The most distinctive residue of this site is a tryptophan, which sits near the end of the target chain in a mostly greasy surface crossed by a few charges. Which side chains should a binder bring to such a place? The target is a methyl-accepting chemotaxis protein from unclassified Nostoc, and the sequence shown may be only one of its domains.

Target sequence: MSLIFGQGMIHNLVIQGVKAQERMQKLKVAGNSGQNPGFELLQECWNDDPALQIVIKKLLAKFPQWGVACVDGVLVNRKLN

The tryptophan is W66. Near it lie F63, L41 and L42; further off are the acidic pair D48 and D49, and a long helix carrying M9, L13, V14 and G17. The binder is a small protein of three helices.

Starting binder sequence: SLSPEERLVRILTIVLHFAEEFGDDKELMEAINKFIELARKIKENPEEATEEEYQELVQLAIEVIRLFPKYIN

Co-folded model of the target and the binder:
Amino acid sequence: MSLIFGQGMIHNLVIQGVKAQERMQKLKVAGNSGQNPGFELLQECWNDDPALQIVIKKLLAKFPQWGVACVDGVLVNRKLN
Amino acid sequence: SLSPEERLVRILTIVLHFAEEFGDDKELMEAINKFIELARKIKENPEEATEEEYQELVQLAIEVIRLFPKYIN
């Protein structure tokens, strides 16, 4: 009835939840690395959908500590420079 | 160009990836942790997963996204 997701996307949700748990455990063990692994994720989402660009811009304004900026419509990873 | 469902999954992936940034938000973190726990349970025993559990996983994903707008409004 309220089936918003097809079977493949439900599987994707399961995968994303498992990956999130693994990532949280890795960060706990490794501590804060100098890398910004979230930049690639943000860049992929930015390129996929204009609606996601709006969401990402708002997140970047809220979390300047992520070290990501939008310059001329392009995401820039400032933590590596 | 993404379907609404694909967009939701992308937003959820962002939220989960940066979950440590939301650690002081007990309401959002509870929803995130419930989603993660159910996803892990399903992955470990897929043959025991019920339709109700799949529906709950979707509802938890929606709940995470519903609680997230306080960070983008």

Structures and outcomes alike are computed, a model's judgment of the interface and not a laboratory measurement. Each round tests replacements on the parent sequence, the best design so far. Because they arrive in groups, no round here proves what one replacement does alone.

What happens with S3D+Y71M, one replacement in the first loop and one near the end of helix 3?

Prediction: the pair is predicted to leave binding about unchanged, so the parent sequence stays. Binder S3 only grazes target M9, and D3 has no steady contact. Binder Y71 rests against target F63, while M71 merely grazes K62. F68 of the binder gains V55, which may help offset the loss.

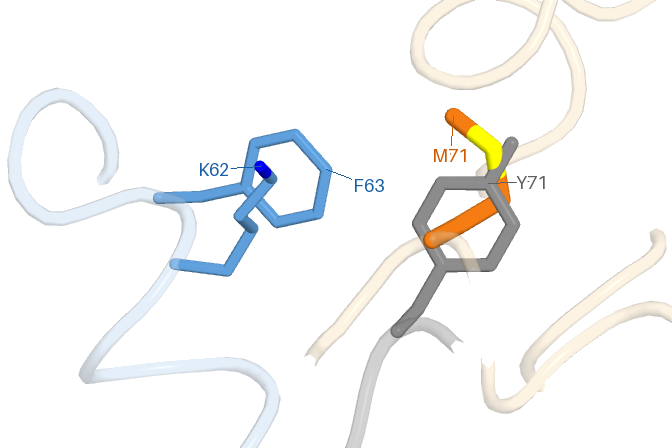
Y71M near target residues K62 and F63, with the old side chain in gray, the new one in orange and the target in blue. These views use one predicted model apiece and draw its polar contacts as dashes; only those that persist from model to model count as bonds in the text.

Now take L2W+A39R+I42T: a larger residue in the first loop, and two changes in helix 2. Does the binder accept them?

Prediction: this round is predicted to diminish binding strongly, and the parent sequence is kept. The model settles on no reliable placement, so there are no new contacts to read. In the parent, L2 lies against target D48 and D49, A39 against V14 and G17, and I42 against V14. A likely problem is the long, charged arginine where a small alanine meets the target's helix.

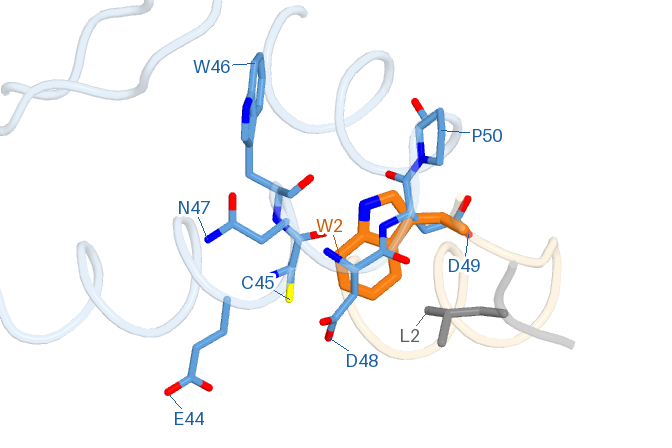
L2W laid onto the earlier design's pose, near target residues E44, C45, W46, N47, D48, D49 and P50.

Suppose the loop gets a tyrosine instead, in L2Y+L8M+K43L, with the other two changes in helices 1 and 2. Is that better?

Prediction: the trio is predicted to diminish binding, and the parent sequence stands. Yet Y2 keeps D48 and D49, adds L52 and forms a hydrogen bond to D48. M8 keeps the target's F5 and adds L3, and L43 holds V14 and V18 just as K43 does. These contacts don't explain the drop. Losses elsewhere in helix 2 may contribute: I36 leaves A20, A39 leaves G17 and R40 leaves Q21.

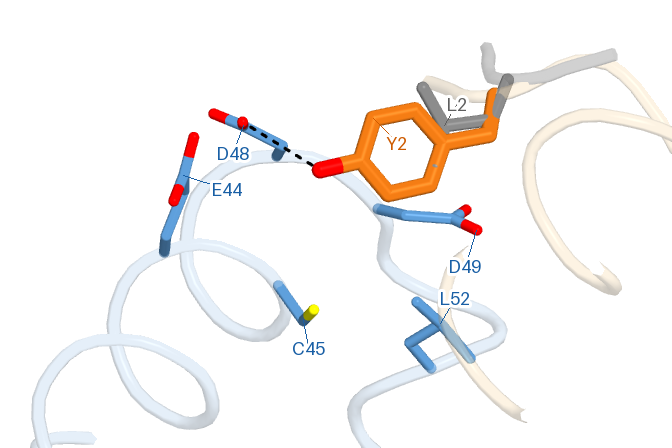
L2Y near target residues E44, C45, D48, D49 and L52.

How about S1N+V58W+I72D, which touches the first residue and two places on helix 3?

Prediction: binding is predicted to diminish, so none of the three is carried forward. N1 makes only slight contacts, as S1 does. W58 trades the target's F5 and I10 for L3 and L13. I72 nestles against V55, K58 and L59, but D72 only grazes K58. An acidic side chain probably suits the greasy V55 and L59 poorly. A new backbone hydrogen bond from binder L2 to D49 doesn't rescue the design.

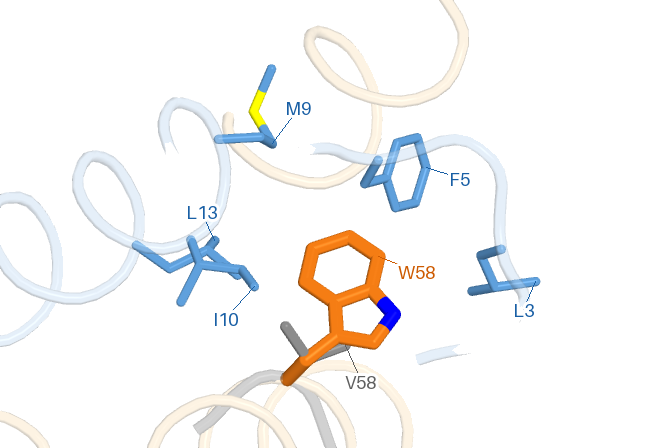
V58W near target residues L3, F5, M9, I10 and L13.

Next comes L2F+R7Q+E20V, spanning the first loop and helix 1. Can the binder spare its arginine at position 7?

Prediction: the combination is predicted to diminish binding strongly, and the parent sequence remains. Again there is no dependable placement to inspect. In the parent, R7 forms a salt bridge with target D49 and covers A51 and L52; L2 touches D48 and D49, and E20 just grazes L27. Glutamine has no charge with which to answer D49, a plausible part of the loss.

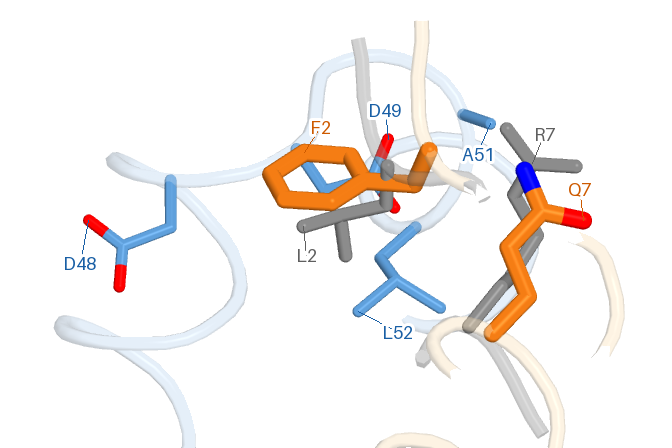
L2F and R7Q near target residues D48, D49, A51 and L52.

Try I14T+E20I+N73Q: two replacements in helix 1 and one at the far end of the chain. What does the model make of it?

Prediction: this group is predicted to diminish binding strongly, and the parent sequence holds its place. No trustworthy pose emerges. The parent's I14 fills a greasy patch made by target L41, L42 and C45, whereas E20 only grazes L27 and N73 has no steady contact. Threonine is smaller and more polar than isoleucine, so it probably suits that patch less well.

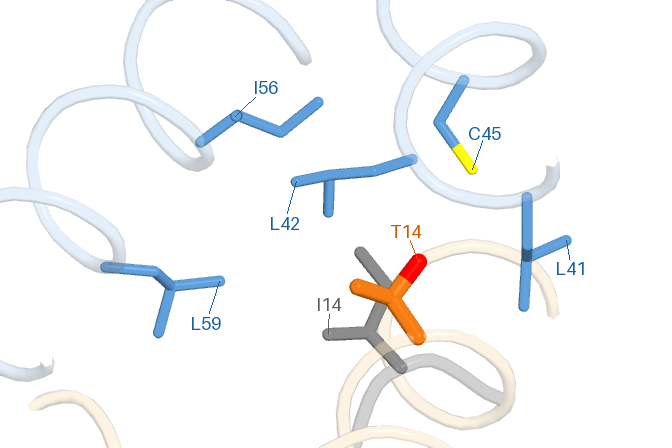
I14T near target residues L41, L42, C45, I56 and L59.

Would R7N+I62Y+I72D do better, with one change in helix 1 and two in helix 3?

Prediction: it is predicted to diminish binding, and the parent sequence is unchanged. N7 loses the salt bridge and only grazes D49 and L52. Y62 finds L3 on the target, where I62 had no steady contact, but D72 loses V55, K58 and L59 entirely. Binder R10 gains a salt bridge with E44, V9 gains L13 and I11 gains V55, while A61 loses L13. The gains apparently don't repay the missing charge and greasy contacts.

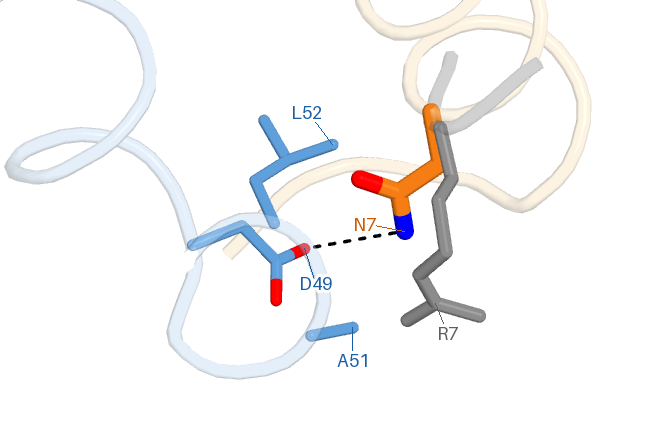
R7N near target residues D49, A51 and L52.

Consider S3H+E21H+F35Y, placed in the first loop, late in helix 1 and in helix 2. Which way does it go?

Prediction: binding is predicted to stay about the same, so the parent sequence is retained. H21 keeps E21's contacts with target F63 and W66, but its hydrogen bond goes to W66 instead of Q65. Y35 keeps L13 and G17 and adds a hydrogen bond to the backbone of L13. H3 loses S3's faint touch on M9. Elsewhere V9 gains M9, E6 loses it, and H17 loses its backbone hydrogen bond to R23. The mixed changes fit a flat result.

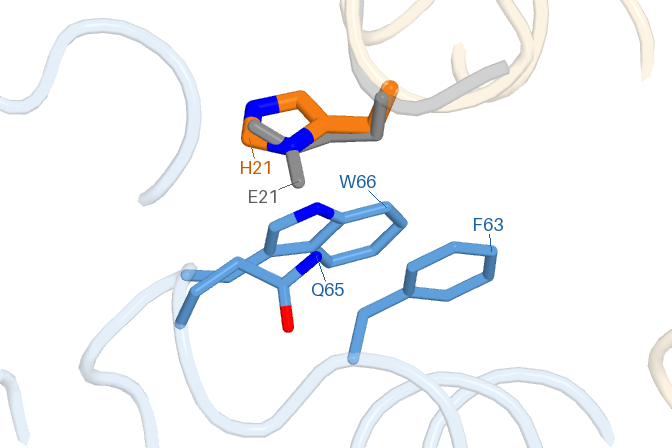
E21H near target residues F63, Q65 and W66.

What if helix 1 takes a phenylalanine and helix 2 takes two arginines, in E6F+A39R+K43R?

Prediction: the round is predicted to diminish binding strongly, and the parent sequence is kept. The model can't place this variant reliably. In the parent, E6 meets target M9, A39 meets V14 and G17, and K43 meets V14 and V18. K43R keeps the positive charge, so a more likely difficulty is again a bulky, charged residue in place of the small A39.

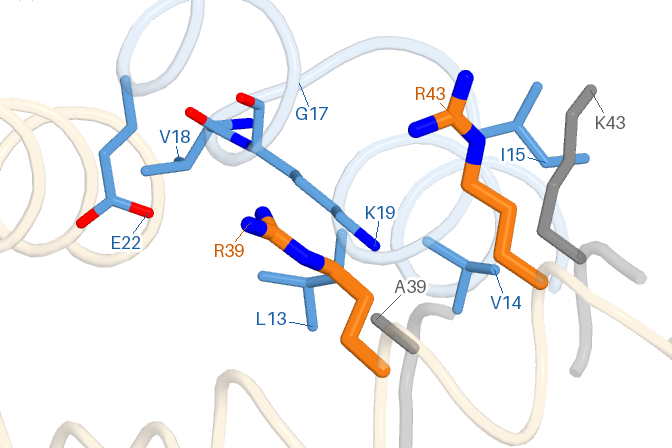
A39R and K43R near target residues L13, V14, I15, G17, V18, K19 and E22.

Two replacements in the second half of helix 1 come next: H17T+E21Y. Do they help the side facing W66?

Prediction: the pair is predicted to boost binding, and both replacements enter the parent sequence. T17 keeps target R23 and L41 but gives up P37, G38 and both of H17's hydrogen bonds. Y21 covers F63, Q65 and W66, losing E21's hydrogen bond to Q65. An aromatic ring probably suits F63 and W66 better than an acid does. Elsewhere E5 gains a hydrogen bond to the backbone of G6, V9 gains M9 and I14 gains W66, against the loss of E6 to M9, L16 to Q16 and I36 to A20.

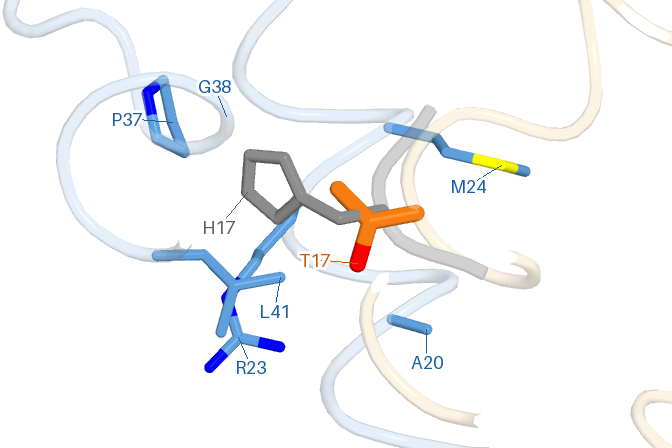
H17T near target residues A20, R23, M24, P37, G38 and L41.

With T17 and Y21 in place, does V9W+I14V+V58H, two changes in helix 1 and one in helix 3, add anything?

Prediction: it is predicted to diminish binding, so the parent sequence keeps V9, I14 and V58. W9 holds target F5 and M9 and adds N12 and Q16. H58 keeps I10, adds L3 and F5, and forms hydrogen bonds to the backbone of I4 and F5. V14, however, loses C45 while keeping L41, L42 and W66. The smaller valine may fill that patch less fully, though the contacts overall don't account for the decline.

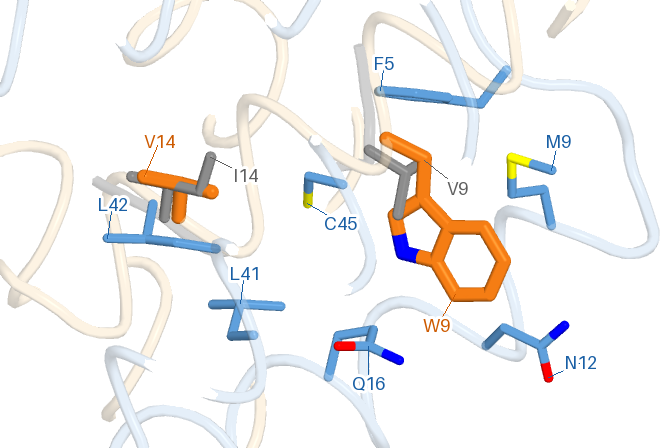
I14V and V9W near target residues F5, M9, N12, Q16, L41, L42 and C45.

Where does I36L+Y54H+P69L lead, with one change in helix 2 and two in helix 3?

Prediction: this set is predicted to boost binding, and all three replacements join the parent sequence. L36 keeps target Q21 and adds G17. H54 keeps I10 but drops H11. L69 reaches V55, where P69 had no steady contact; one greasy residue meeting another may help. F22 also gains L59, K43 gains V14 and V58 gains F5, while E5 loses its hydrogen bond to G6, V9 loses F5 and I14 loses W66.

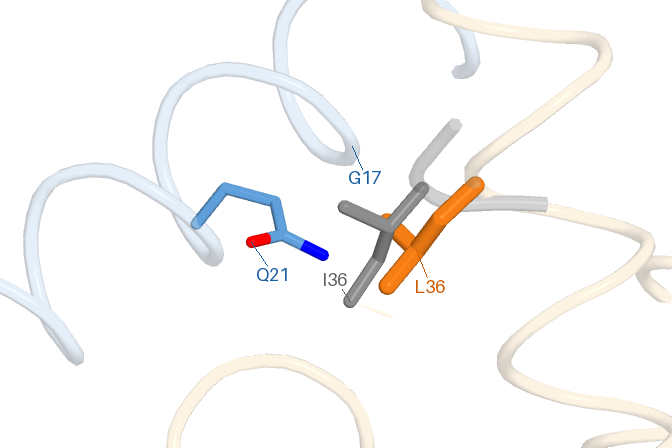
I36L near target residues G17 and Q21.

Can larger aromatics along helix 1 go further, as in R7F+L12F+Y21W?

Prediction: they are predicted to diminish binding, and the parent sequence is left alone. F7 still covers target A51 and L52 but can't form the salt bridge with D49, a probable cost. F12 reaches L13, which L12 only grazes. W21 covers F63 and W66 just as Y21 does. V9 gains N12, while L57 loses L13.

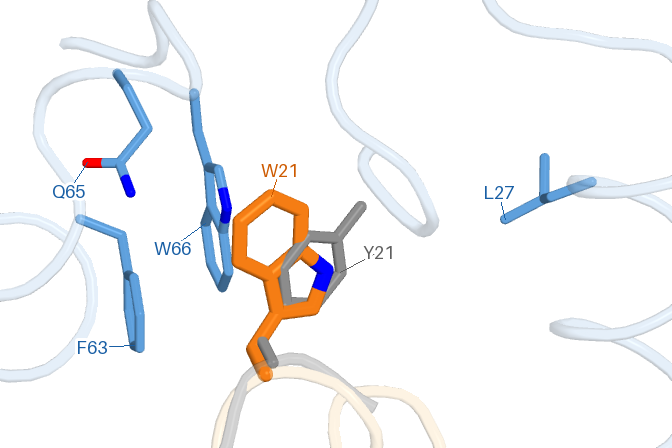
Y21W near target residues L27, F63, Q65 and W66.

Consider T13A+A19S+E20P, all in helix 1. Is a proline there a problem?

Prediction: binding is predicted to be about unchanged, and the parent sequence stays as it is. A13 keeps target L41 but loses T13's contact and hydrogen bond with Q16. S19 only grazes M24, and P20 keeps E20's contact with M24. Proline often disturbs helices, yet no such penalty shows here. The target contact it preserves may be part of the reason.

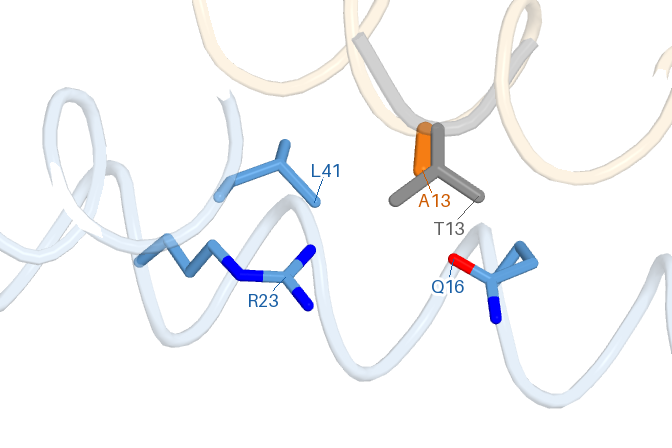
T13A near target residues Q16, R23 and L41.

What does L12V+L16V+F18Y do, trimming two leucines in helix 1 and adding a hydroxyl to an aromatic ring?

Prediction: the trio is predicted to boost binding, and all three are carried forward. V12 loses a faint touch on target L13, and V16 keeps A20. Y18 retains G38, L42 and W66, adds L27 and forms a hydrogen bond to the backbone of G38. Keeping the ring while adding a polar group plausibly helps. Elsewhere E6 gains M9, V9 exchanges M9 for L13 and E20 gains K28, while T13 loses its hydrogen bond to Q16 and F22 loses L59.

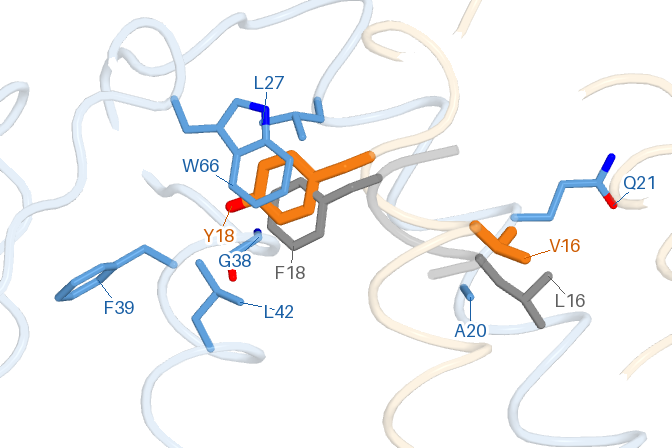
F18Y and L16V near target residues A20, Q21, L27, G38, F39, L42 and W66.

Now R7Y+I11L+Y18H, also in helix 1. Can a histidine stand in for the tyrosine at position 18?

Prediction: the group is predicted to diminish binding strongly, so the parent sequence keeps R7, I11 and Y18. Y7 covers target A51 and L52 without the salt bridge to D49. L11 keeps L52. H18 gains a hydrogen bond to N36 and holds L42 and W66, but loses L27 and G38. Losing the charge at position 7 probably contributes. L8 trades F5 for M9, E5 loses F5 and E6 loses M9, while V9 gains N12 and T13 gains Q16.

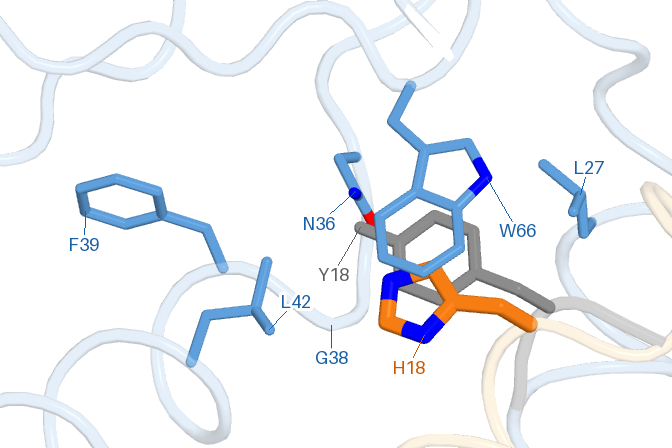
Y18H near target residues L27, N36, G38, F39, L42 and W66.

How does E5D+T17S+Y18F fare, when each replacement in helix 1 is small?

Prediction: it is predicted to diminish binding, and the parent sequence stands. D5 keeps target M9 but loses F5. S17 only grazes its neighbors, where T17 rests firmly on R23 and L41. F18 keeps G38, L42 and W66 but loses L27 and the hydrogen bond. The shorter or less polar side chains plausibly give something up. A new salt bridge from R10 to E44, and gains by L2 at D48 and V9 at N12, don't compensate; E6, L8 and A19 also lose contacts.

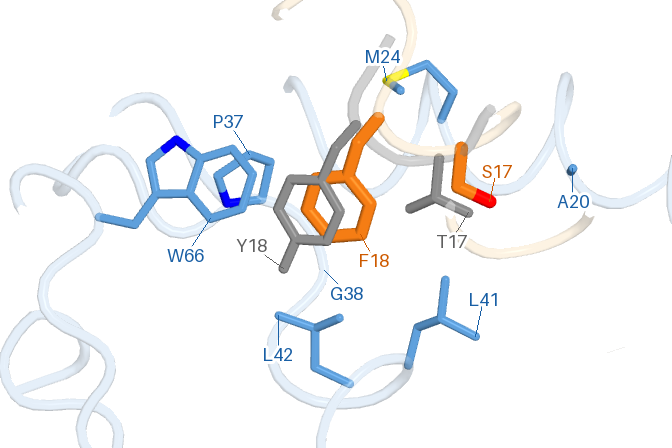
Y18F and T17S near target residues A20, M24, P37, G38, L41, L42 and W66.

And L8I+Y18R+L57K, which puts positive charges on helices 1 and 3?

Prediction: this one is predicted to diminish binding strongly, and the parent sequence doesn't change. I8 keeps target F5 and adds M9. R18 forms hydrogen bonds to N36 and to the backbone of P37, and stays on W66, but leaves L27, G38 and L42. K57 moves from L13 to V14. Charged side chains are probably poor substitutes in these greasy surroundings. T17 gains M24, while E5 loses F5, I14 loses L41 and V16 loses A20.

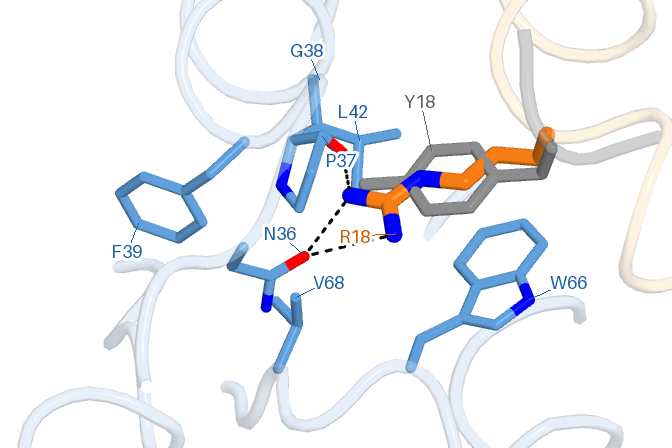
Y18R near target residues N36, P37, G38, F39, L42, W66 and V68.

Does F22L+H54V+Y71Q, one change at the end of helix 1 and two in helix 3, improve matters?

Prediction: it is predicted to diminish binding strongly, and the parent sequence is retained. L22 keeps target F63 and V54 keeps I10. Q71 loses Y71's contact with F63, leaving only a backbone hydrogen bond to K62. Swapping an aromatic for a polar side chain probably costs something there. I72 also loses V55 and its backbone hydrogen bond to K58, and Y21 loses Q65, despite gains by L2 at D48 and N73 at K58.

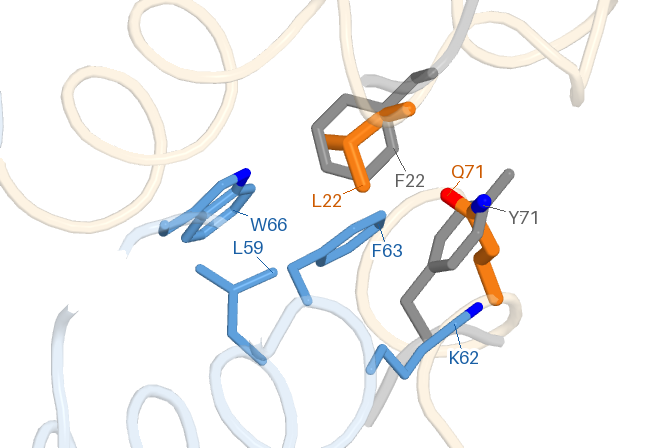
Y71Q and F22L near target residues L59, K62, F63 and W66.

The best design is therefore the parent sequence carrying H17T+E21Y+I36L+Y54H+P69L+L12V+L16V+F18Y. Together these are predicted to boost binding strongly over the starting design.

Final binder sequence: SLSPEERLVRIVTIVVTYAEYFGDDKELMEAINKFLELARKIKENPEEATEEEHQELVQLAIEVIRLFLKYIN

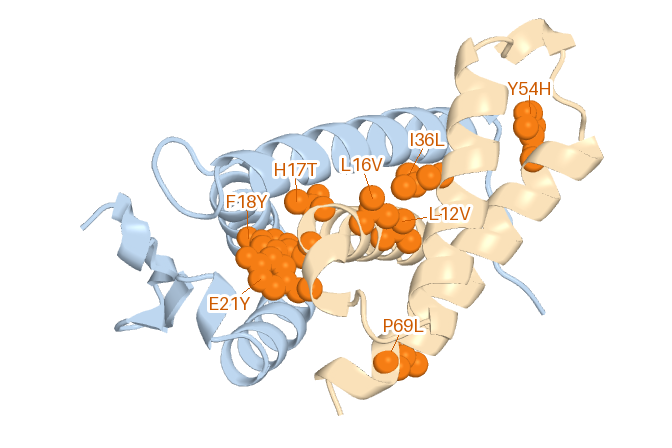
The whole final complex, with the target in pale blue, the binder in pale orange and the side chains that differ from the start as orange spheres.

What does this target want from a binder? Around W66, F63 and L42, the predictions favor aromatic side chains at binder positions 18 and 21. Tyrosine enters both places in rounds that gain, while histidine, arginine and phenylalanine at 18, and tryptophan at 21, all arrive in groups that lose to a tyrosine parent.

Beside D49, they favor keeping R7: asparagine, glutamine, phenylalanine and tyrosine all appear in losing rounds, and none can supply its positive charge. At position 2, leucine outlasts three aromatics. Position 14 favors isoleucine against L41, L42 and C45, with threonine and valine both in losing groups.

On helix 2, a small residue at 39 looks wise beside V14 and G17, since arginine there appears twice in strongly losing rounds. On helix 3, a greasy residue at 72 suits V55 and L59, and aspartate is best avoided. Position 71 is less certain: methionine comes in a neutral round, glutamine in a strongly losing one.

New contacts alone are a poor guide, as several losing designs gain them. Since replacements are always grouped, these are preferences to test one at a time, and whether any of these designs really binds remains unknown.